Interviewer: The target is a YlxR domain-containing protein from Actinomycetes: MRRHGKLEYGGQAAPLRTCVGCRIRTVKSELLRLVVVEGRVVPDPLGRLPGRGASLHPTLRCLELAERRRAFPRAFRVTGPLDATPVRAHLEGLDAD

The starting nanobody, numbered sequentially along its chain, is: QVQLVESGGGLVQAGGSLRLSCAASGNLGGFIVWGWYRQTPGSQRELVATIGRFRDSSAGNTNYVDSVKGRFTISGDNAKNTVYLQMSSLKPEDTAVYYCNLEDWDFSGGRVYDYWGQGTQVTVSS

Predicted complex (target, then binder):
Amino acid sequence: MRRHGKLEYGGQAAPLRTCVGCRIRTVKSELLRLVVVEGRVVPDPLGRLPGRGASLHPTLRCLELAERRRAFPRAFRVTGPLDATPVRAHLEGLDAD
Amino acid sequence: QVQLVESGGGLVQAGGSLRLSCAASGNLGGFIVWGWYRQTPGSQRELVATIGRFRDSSAGNTNYVDSVKGRFTISGDNAKNTVYLQMSSLKPEDTAVYYCNLEDWDFSGGRVYDYWGQGTQVTVSS
């Protein structure tokens, strides 16, 4: 339909991921990767930490949605509560700047 | 400032074992990622193993390149600010300079401070 310019043909779609907070799918590059290390949810902005990953918009609102919906244990396939303090510290540091 | 000192390299016959150590000096943050990398002449530095952990924890998340899985084990000792790479069933293909890497992750500042050792030679003869 709208195929003009240099976008395009045969290209692989950019990887999409779902924000565990608001549940909107978007391009992976707009989301913060999270992993779990010993019961704590750790931000992985460089994408280099080992472990199962989840995706979150880098905003306090999406963090609060994820916590209210109890999304982290489900996304990481673990039982019991997870401590998201490291993610909150990271997001608060972004807002302060 | 953080300085890294590697030790434990050397010459070993195929099938043998070595343990590499890397000790950090200086003040480290609450979450750190240790890494071992290796490099042969003419090639880019290759990741071998990583361990990411909180300083108040005895365990962490590990990752290995496929070619060393089951043969190499990365571990750390937070009390000594030291990471180890236990290498077993060594092959001539493991011959390389091995580099220690430390990433100090400052979550509240959104920064990662990156440190490298000078490297230690591992030579595996047939």
């Amino acid at each position: 339909m709208r195929r003009h310019g240099k976008l395009e043909y045969g290209g692989q779609a950019a990887p999409l991921r779902t924000c565990v907070g608001c549940r909107i799918r978007t391009v992976k590059s707009e989301l913060l990767r999270l992993v779990v290390v010993e019961g704590r949810v750790v931000p992985d902005p460089l994408g280099r930490l080992p472990g199962r990953g989840a995706s979150l918009h880098p905003t306090l609102r999406c963090l609060e949605l994820a916590e209210r919906r109890r999304a982290f244990p489900r996304a990481f396939r673990v039982t019991g509560p997870l401590d998201a303090t490291p993610v909150r510290a990271h997001l608060e540091g972004l807002d302060a700047d | 400032q953080v300085q890294l000192v590697e030790s434990g390299g050397g010459l070993v016959q195929a099938g043998g074992s070595l343990r590499l150590s890397c000790a950090a000096s200086g003040n480290l943050g609450g979450f750190i990622v240790w890494g071992w990398y290796r490099q042969t002449p003419g090639s880019q530095r290759e990741l071998v193993a990583t361990i990411g952990r909180f300083r108040d924890s005895s365990a962490g998340n590990t990752n290995y390149v496929d070619s060393v899985k089951g043969r190499f084990t990365i571990s750390g000792d937070n009390a000594k600010n030291t990471v180890y790479l236990q290498m077993s069933s060594l092959k001539p293909e493991d011959t390389a300079v091995y580099y220690c890497n430390l990433e100090d992750w400052d979550f509240s500042g959104g920064r990662v401070y990156d440190y490298w050792g000078q490297g230690t030679q591992v030579t595996v003869s047939s």

Designer: All structures and binding outcomes here are computed, not measured.

Interviewer: The binder's Trp105, in CDR3, rests against the target's Asp44, Pro45 and Leu49. Would Trp105Tyr strengthen the grip?

Designer: Yes, predicted binding strengthens, and this becomes the working design. Tyrosine keeps only the Leu49 contact, and binder Asn61 loses hydrogen bonds. However, binder Val112 reaches target Pro45, and binder Asp114 forms a salt bridge with target Arg48. The smaller ring may let CDR3 settle closer.

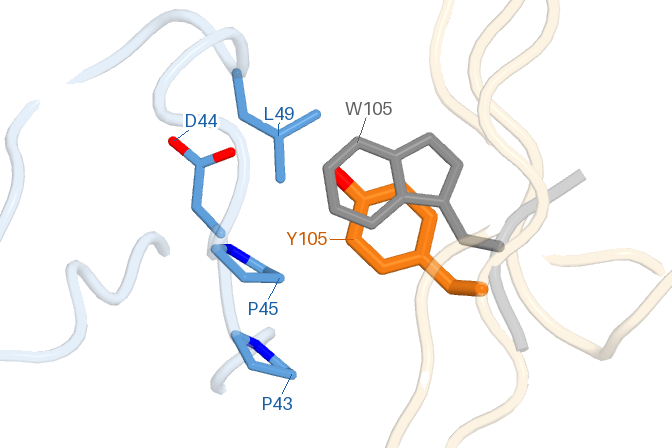
Trp105Tyr, with the old side chain gray, the new one orange, and target Pro43, Asp44, Pro45 and Leu49 blue. These views use one predicted model apiece and draw its polar contacts as dashes; some don't hold up in repeat predictions, and the text doesn't count them.

Interviewer: Phe54 in CDR2 touches target Val37, Glu38, Arg40, Val42 and Pro86, while CDR3's Ser108 and Arg111 graze a target helix. Is Phe54Pro with Ser108Gly and Arg111Lys better, worse or equivalent?

Designer: Far worse in the prediction, with no reliable bound arrangement. Losing the aromatic ring is a plausible cause, though the changes cannot be separated.

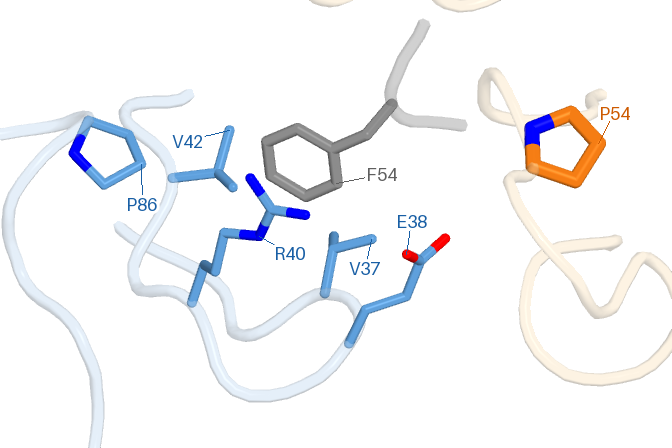
Phe54Pro laid onto the earlier design's pose, beside target Val37, Arg40, Val42 and Pro86.

Interviewer: Besides Phe54's contacts, CDR2's Ser57 hydrogen-bonds to target Glu38, and CDR3's Tyr105 meets target Leu49. How would Phe54Leu, Ser57Asn and Tyr105Leu affect engagement?

Designer: They greatly weaken predicted engagement, leaving the binder's placement uncertain. Removing both rings may cost too much contact surface.

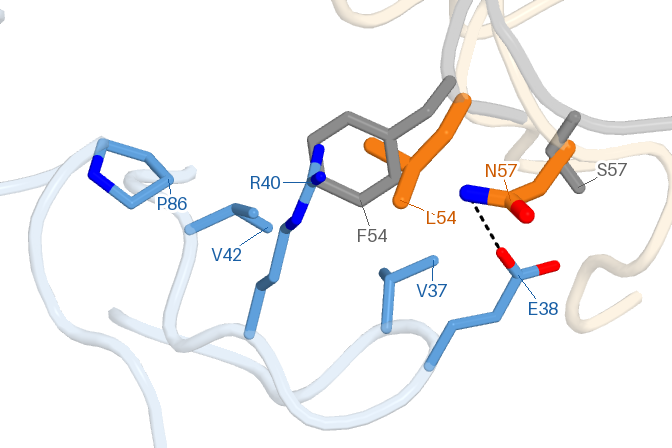
Phe54Leu and Ser57Asn beside target Val37, Glu38, Arg40 and Val42.

Interviewer: Arg55 in CDR2 has no lasting target contact. Would Arg55Lys tighten the grip?

Designer: No, predicted binding stays roughly level, so arginine remains. Lysine keeps the charge and likewise finds no partner.

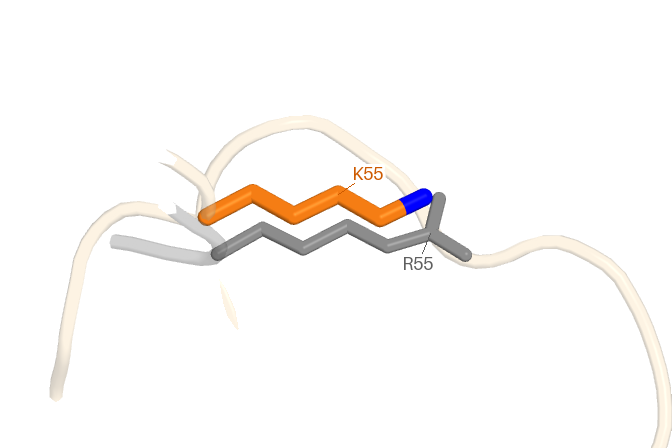
Arg55Lys, with no target residue close enough to draw.

Interviewer: Evaluate Tyr105Lys, replacing the binder's ring against target Leu49: better, worse or equivalent?

Designer: A worse binder, as modelled. Lysine forms a salt bridge with target Asp44, but binder Glu103 now sits near that same negative residue. Repulsion and the lost ring may outweigh the new pairing.

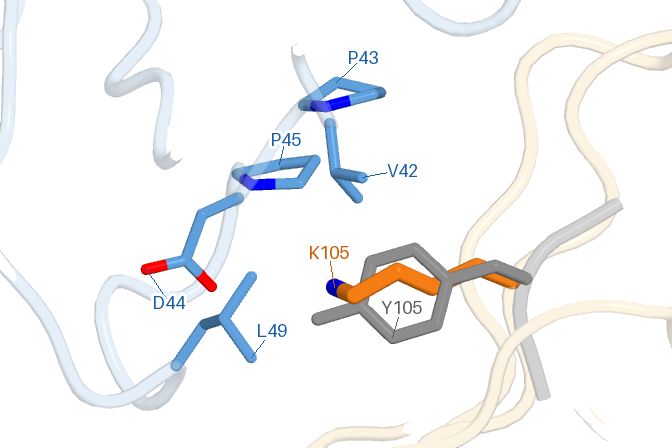
Tyr105Lys beside target Pro43, Asp44, Pro45 and Leu49.

Interviewer: CDR3's Phe107 lies against target Val42, Pro43, Pro86 and Ala89, and shares a backbone hydrogen bond with target His90. How would Phe107Ile alter engagement?

Designer: Computed engagement falls sharply, and no dependable placement emerges. Isoleucine is also hydrophobic, so this patch probably needs the ring's size and flat shape.

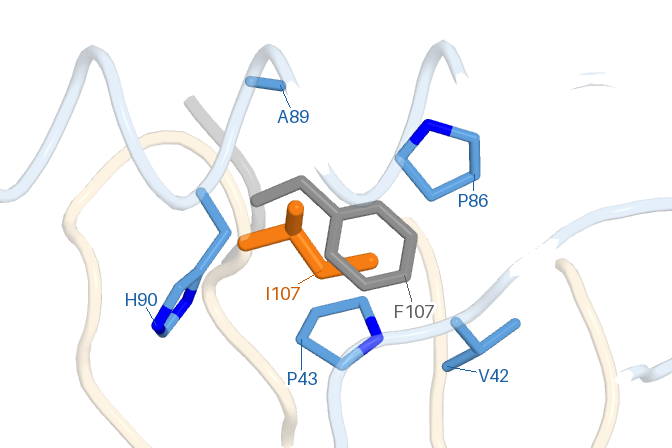
Phe107Ile beside target Val42, Pro43, Pro86, Ala89 and His90.

Interviewer: CDR1's Ile32 and CDR2's Gly52 lack stable contacts, while CDR3's Glu103 touches target Leu46 and forms a salt bridge with target Arg48. Would Ile32Val, Gly52Ala and Glu103Gln strengthen binding?

Designer: Yes, predicted binding improves, and all three enter the working design. Ala52 reaches target Val37, Gln103 keeps Leu46 without the salt bridge, and Val32 still has no partner. Binder Phe31 and Tyr105 leave target Leu49. Alanine's methyl may fill a gap, but no change can be credited alone.

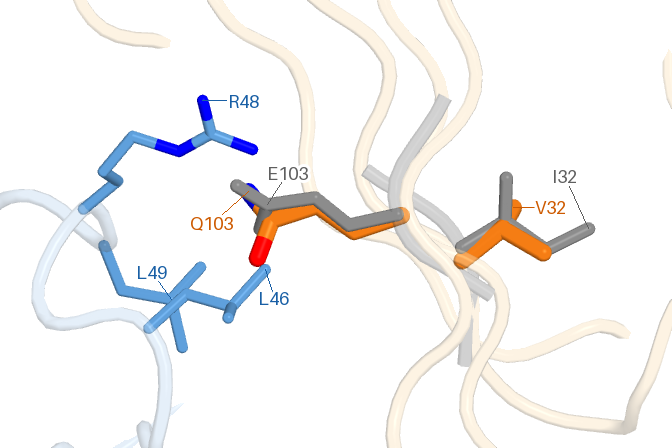
Glu103Gln and Ile32Val, with target Leu46, Arg48 and Leu49.

Interviewer: CDR2's Thr50 only brushes target Pro50. Is Thr50Asp better, worse or equivalent?

Designer: About equivalent in the prediction, so it is not kept. Binder Asp50 and Ala52 both meet that proline, but binder Asn63 leaves it. These and other gains and losses seem to cancel.

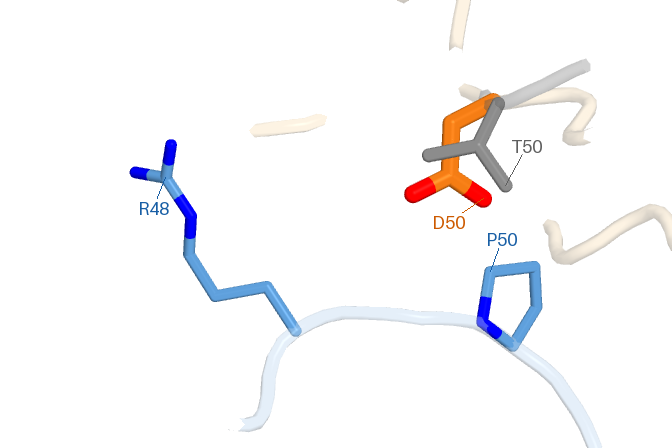
Thr50Asp beside target Arg48 and Pro50.

Interviewer: Binder Tyr105 now touches target Pro43 and hydrogen-bonds to its backbone. Binder Phe107 covers target Val42, Pro43 and Pro86, and neighbouring Ser108 skims the helix. How would Tyr105His, Phe107Tyr and Ser108Asp affect engagement?

Designer: They weaken modelled engagement. His105 only grazes the target, Tyr107 leans toward the helix without its backbone bond to target His90, and Asp108 stays peripheral. The lost hydrogen bonds may be responsible.

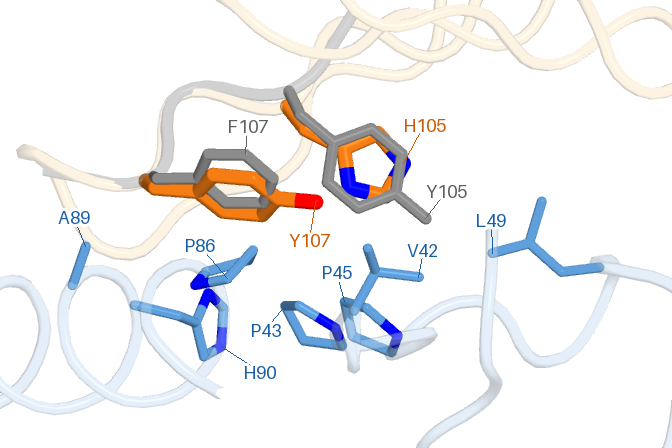
Phe107Tyr and Tyr105His beside target Pro43, Pro45, Pro86 and His90.

Interviewer: Binder Arg55 still has no steady partner. Would Arg55Lys strengthen the present working design's grip?

Designer: Yes, this time predicted binding improves, and lysine is kept. It makes no stable contact itself. Binder framework residue Tyr37 gains a hydrogen bond to target Arg48, while binder Phe107 loses target Val42 and His90. The effect apparently depends on the surrounding sequence, and the contacts do not clearly explain it.

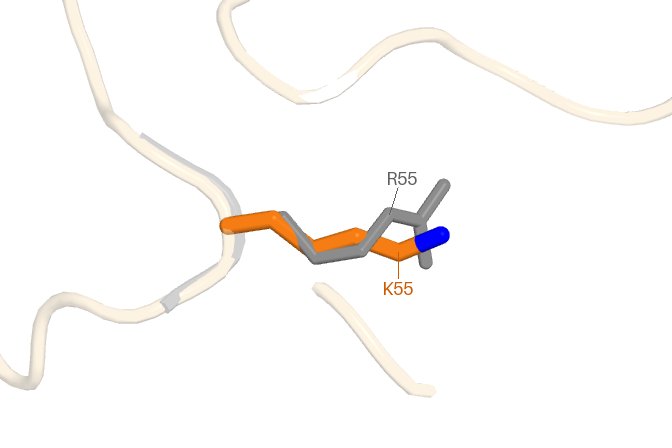
Arg55Lys, with no target residue within drawing range.

Interviewer: CDR1's Gly29 makes no regular target contact. Evaluate Gly29Phe: better, worse or equivalent?

Designer: Worse, by prediction. The ring finds no partner. Binder Phe107 recovers its lost contacts, but binder Tyr37 and Tyr105 lose their hydrogen bonds. Replacing a flexible glycine may shift the loops.

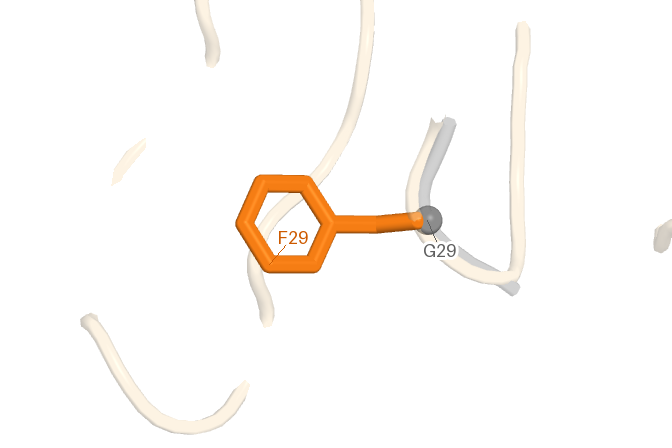
Gly29Phe, with no target residue near enough to show.

Interviewer: Neighbouring Gly30 also lacks a partner. How would Gly30Asp alter engagement?

Designer: Predicted engagement is essentially unchanged, so glycine stays. Aspartate makes no lasting contact, and binder Asn61 loses its hydrogen bond to target Val36, apparently at little cost.

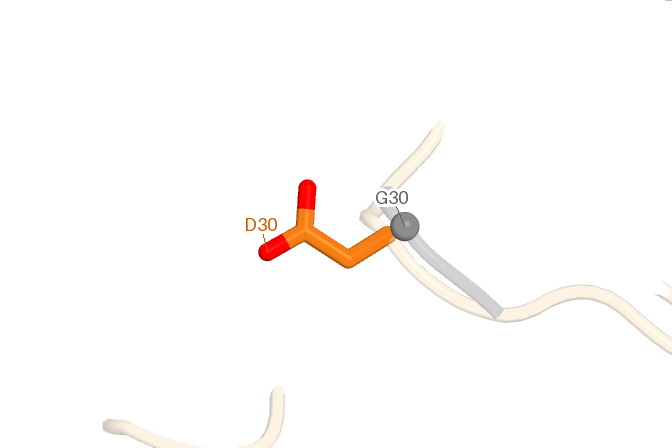
Gly30Asp, with no target residue close enough to appear.

Interviewer: Binder Tyr105 touches target Pro43 and Pro45, hydrogen-bonding to the former's backbone. Would reverting with Tyr105Trp strengthen the grip?

Designer: No, the predicted grip is far weaker. Tryptophan lies against target Asp44, Pro45 and Leu49 without that bond, and binder Tyr37 and Asn101 lose theirs to target Arg48. Its bulk probably displaces nearby parts of the interface.

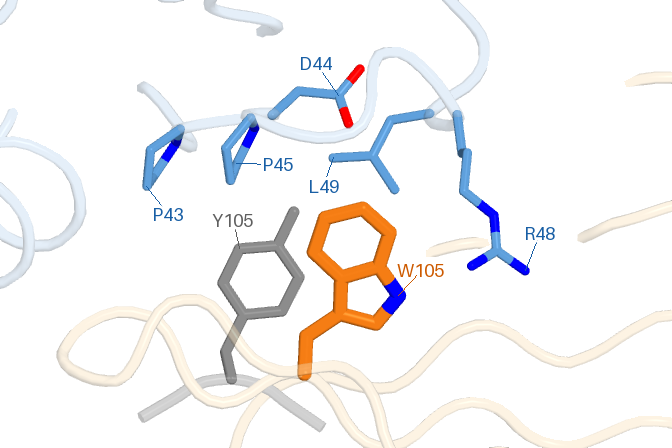
Tyr105Trp beside target Pro43, Asp44, Pro45, Arg48 and Leu49.

Interviewer: CDR1's Phe31 and CDR2's Phe54 share target Val37 and Val42, with Phe54 also reaching target Arg40 and Pro86. CDR3's Gly110 skims the helix. Is Phe31Leu with Phe54Tyr and Gly110Ala better, worse or equivalent?

Designer: Far worse, as computed. Ala110 gains helix contacts, but Leu31 loses Val37, Tyr54 loses Val42 and Pro86, and binder Asp56 loses its salt bridge to target Arg40. Poorer coverage of the hydrophobic patch is a likely cause.

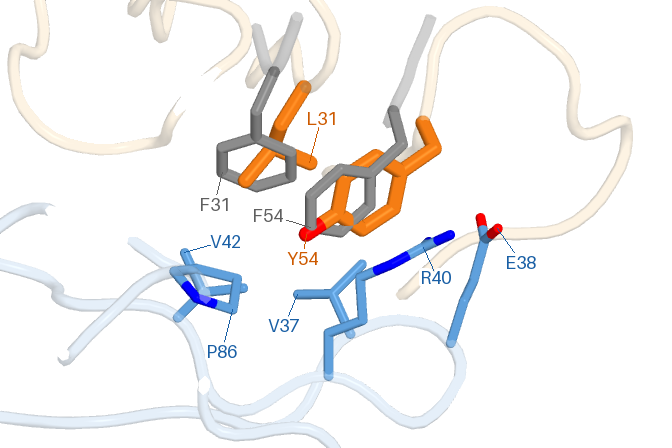
Phe54Tyr and Phe31Leu beside target Val37, Arg40, Val42 and Pro86.

Interviewer: Binder Phe54 and Gly110 start from those same contacts, and binder Gln103 touches target Leu46. How would Phe54Tyr, Gln103Leu and Gly110Arg affect engagement?

Designer: Predicted engagement drops steeply. Arg110 lies along the helix and Leu103 meets target Arg48, but Tyr54 misses target Pro86 and binder Tyr105 loses target Pro43. Both rounds containing Phe54Tyr fare badly, suggesting that its hydroxyl fits poorly, though neither isolates it.

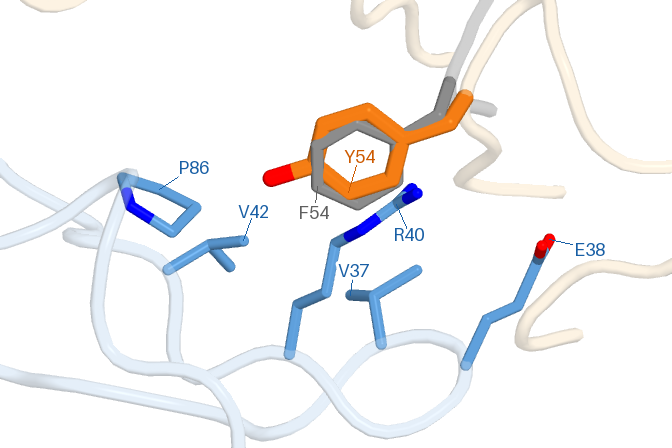
Phe54Tyr beside target Val37, Arg40, Val42 and Pro86.

Interviewer: CDR3's Asp104 has no consistent target contact. Would Asp104Asn strengthen binding?

Designer: Yes, modelled binding strengthens, and the change joins the working design. Asparagine has no steady partner either, although the backbone of binder Gly60 gains a hydrogen bond to target Glu38. Removing a negative charge may help indirectly, but the contacts leave the reason open.

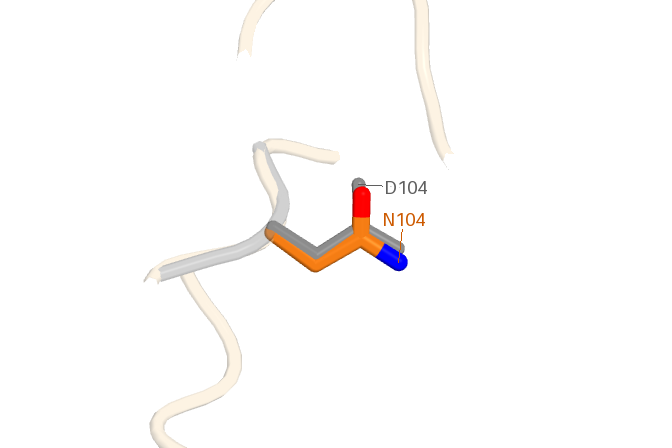
Asp104Asn, with no target residue near enough to draw.

Interviewer: Binder Phe107 now rests on target Pro43, Pro86 and Ala89. Evaluate Phe107Thr: better, worse or equivalent?

Designer: A worse binder in the prediction. Threonine retains only Ala89 and is probably too small to span the prolines.

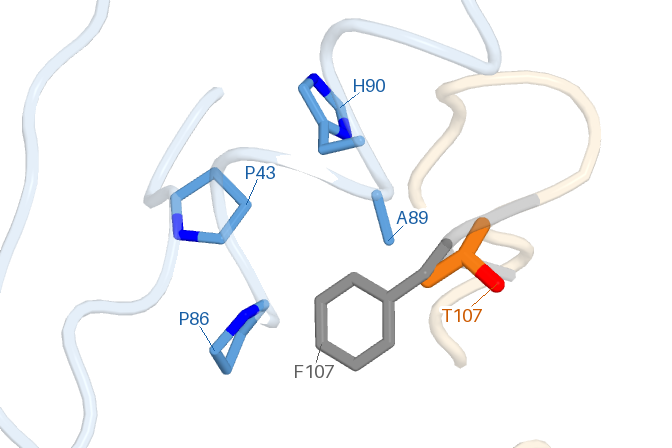
Phe107Thr beside target Pro43, Pro86, Ala89 and His90.

Interviewer: Which design comes out best overall?

Designer: The one carrying Ile32Val, Gly52Ala, Arg55Lys, Glu103Gln, Asp104Asn and Trp105Tyr. It is predicted to bind far better than the start, with a confidently modelled interface: QVQLVESGGGLVQAGGSLRLSCAASGNLGGFVVWGWYRQTPGSQRELVATIARFKDSSAGNTNYVDSVKGRFTISGDNAKNTVYLQMSSLKPEDTAVYYCNLQNYDFSGGRVYDYWGQGTQVTVSS

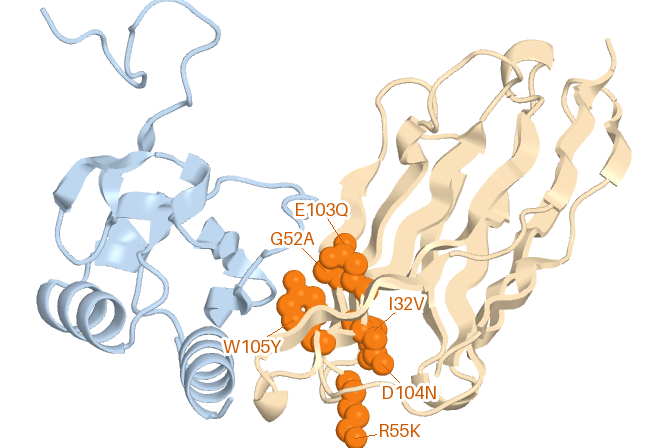
The final complex, with the target pale blue, the binder pale orange and the changed side chains as orange spheres.

Interviewer: What does this target want from a binder?

Designer: The predictions favor phenylalanines at binder positions 31, 54 and 107, covering the target's hydrophobic Val37, Val42, Pro43, Pro86 and Ala89, with a small alanine at 52 alongside. The evidence is clearest for 107, since the others change only in groups. At binder position 105 they favor tyrosine, which can both touch target Pro43 and hydrogen-bond to its backbone.

Polar contacts surround this core. Binder Asp56 pairs with target Arg40, binder Ser57 and Gly60 bond to target Glu38, and binder Tyr37, Asn101 and Asp114 hold target Arg48. In this setting, the predictions also favor neutral amides at binder positions 103 and 104 and lysine at 55.

They disfavor tryptophan or lysine at 105, isoleucine or threonine at 107, phenylalanine at 29, and combinations that replace Phe54, even when these add contacts along the target's helix.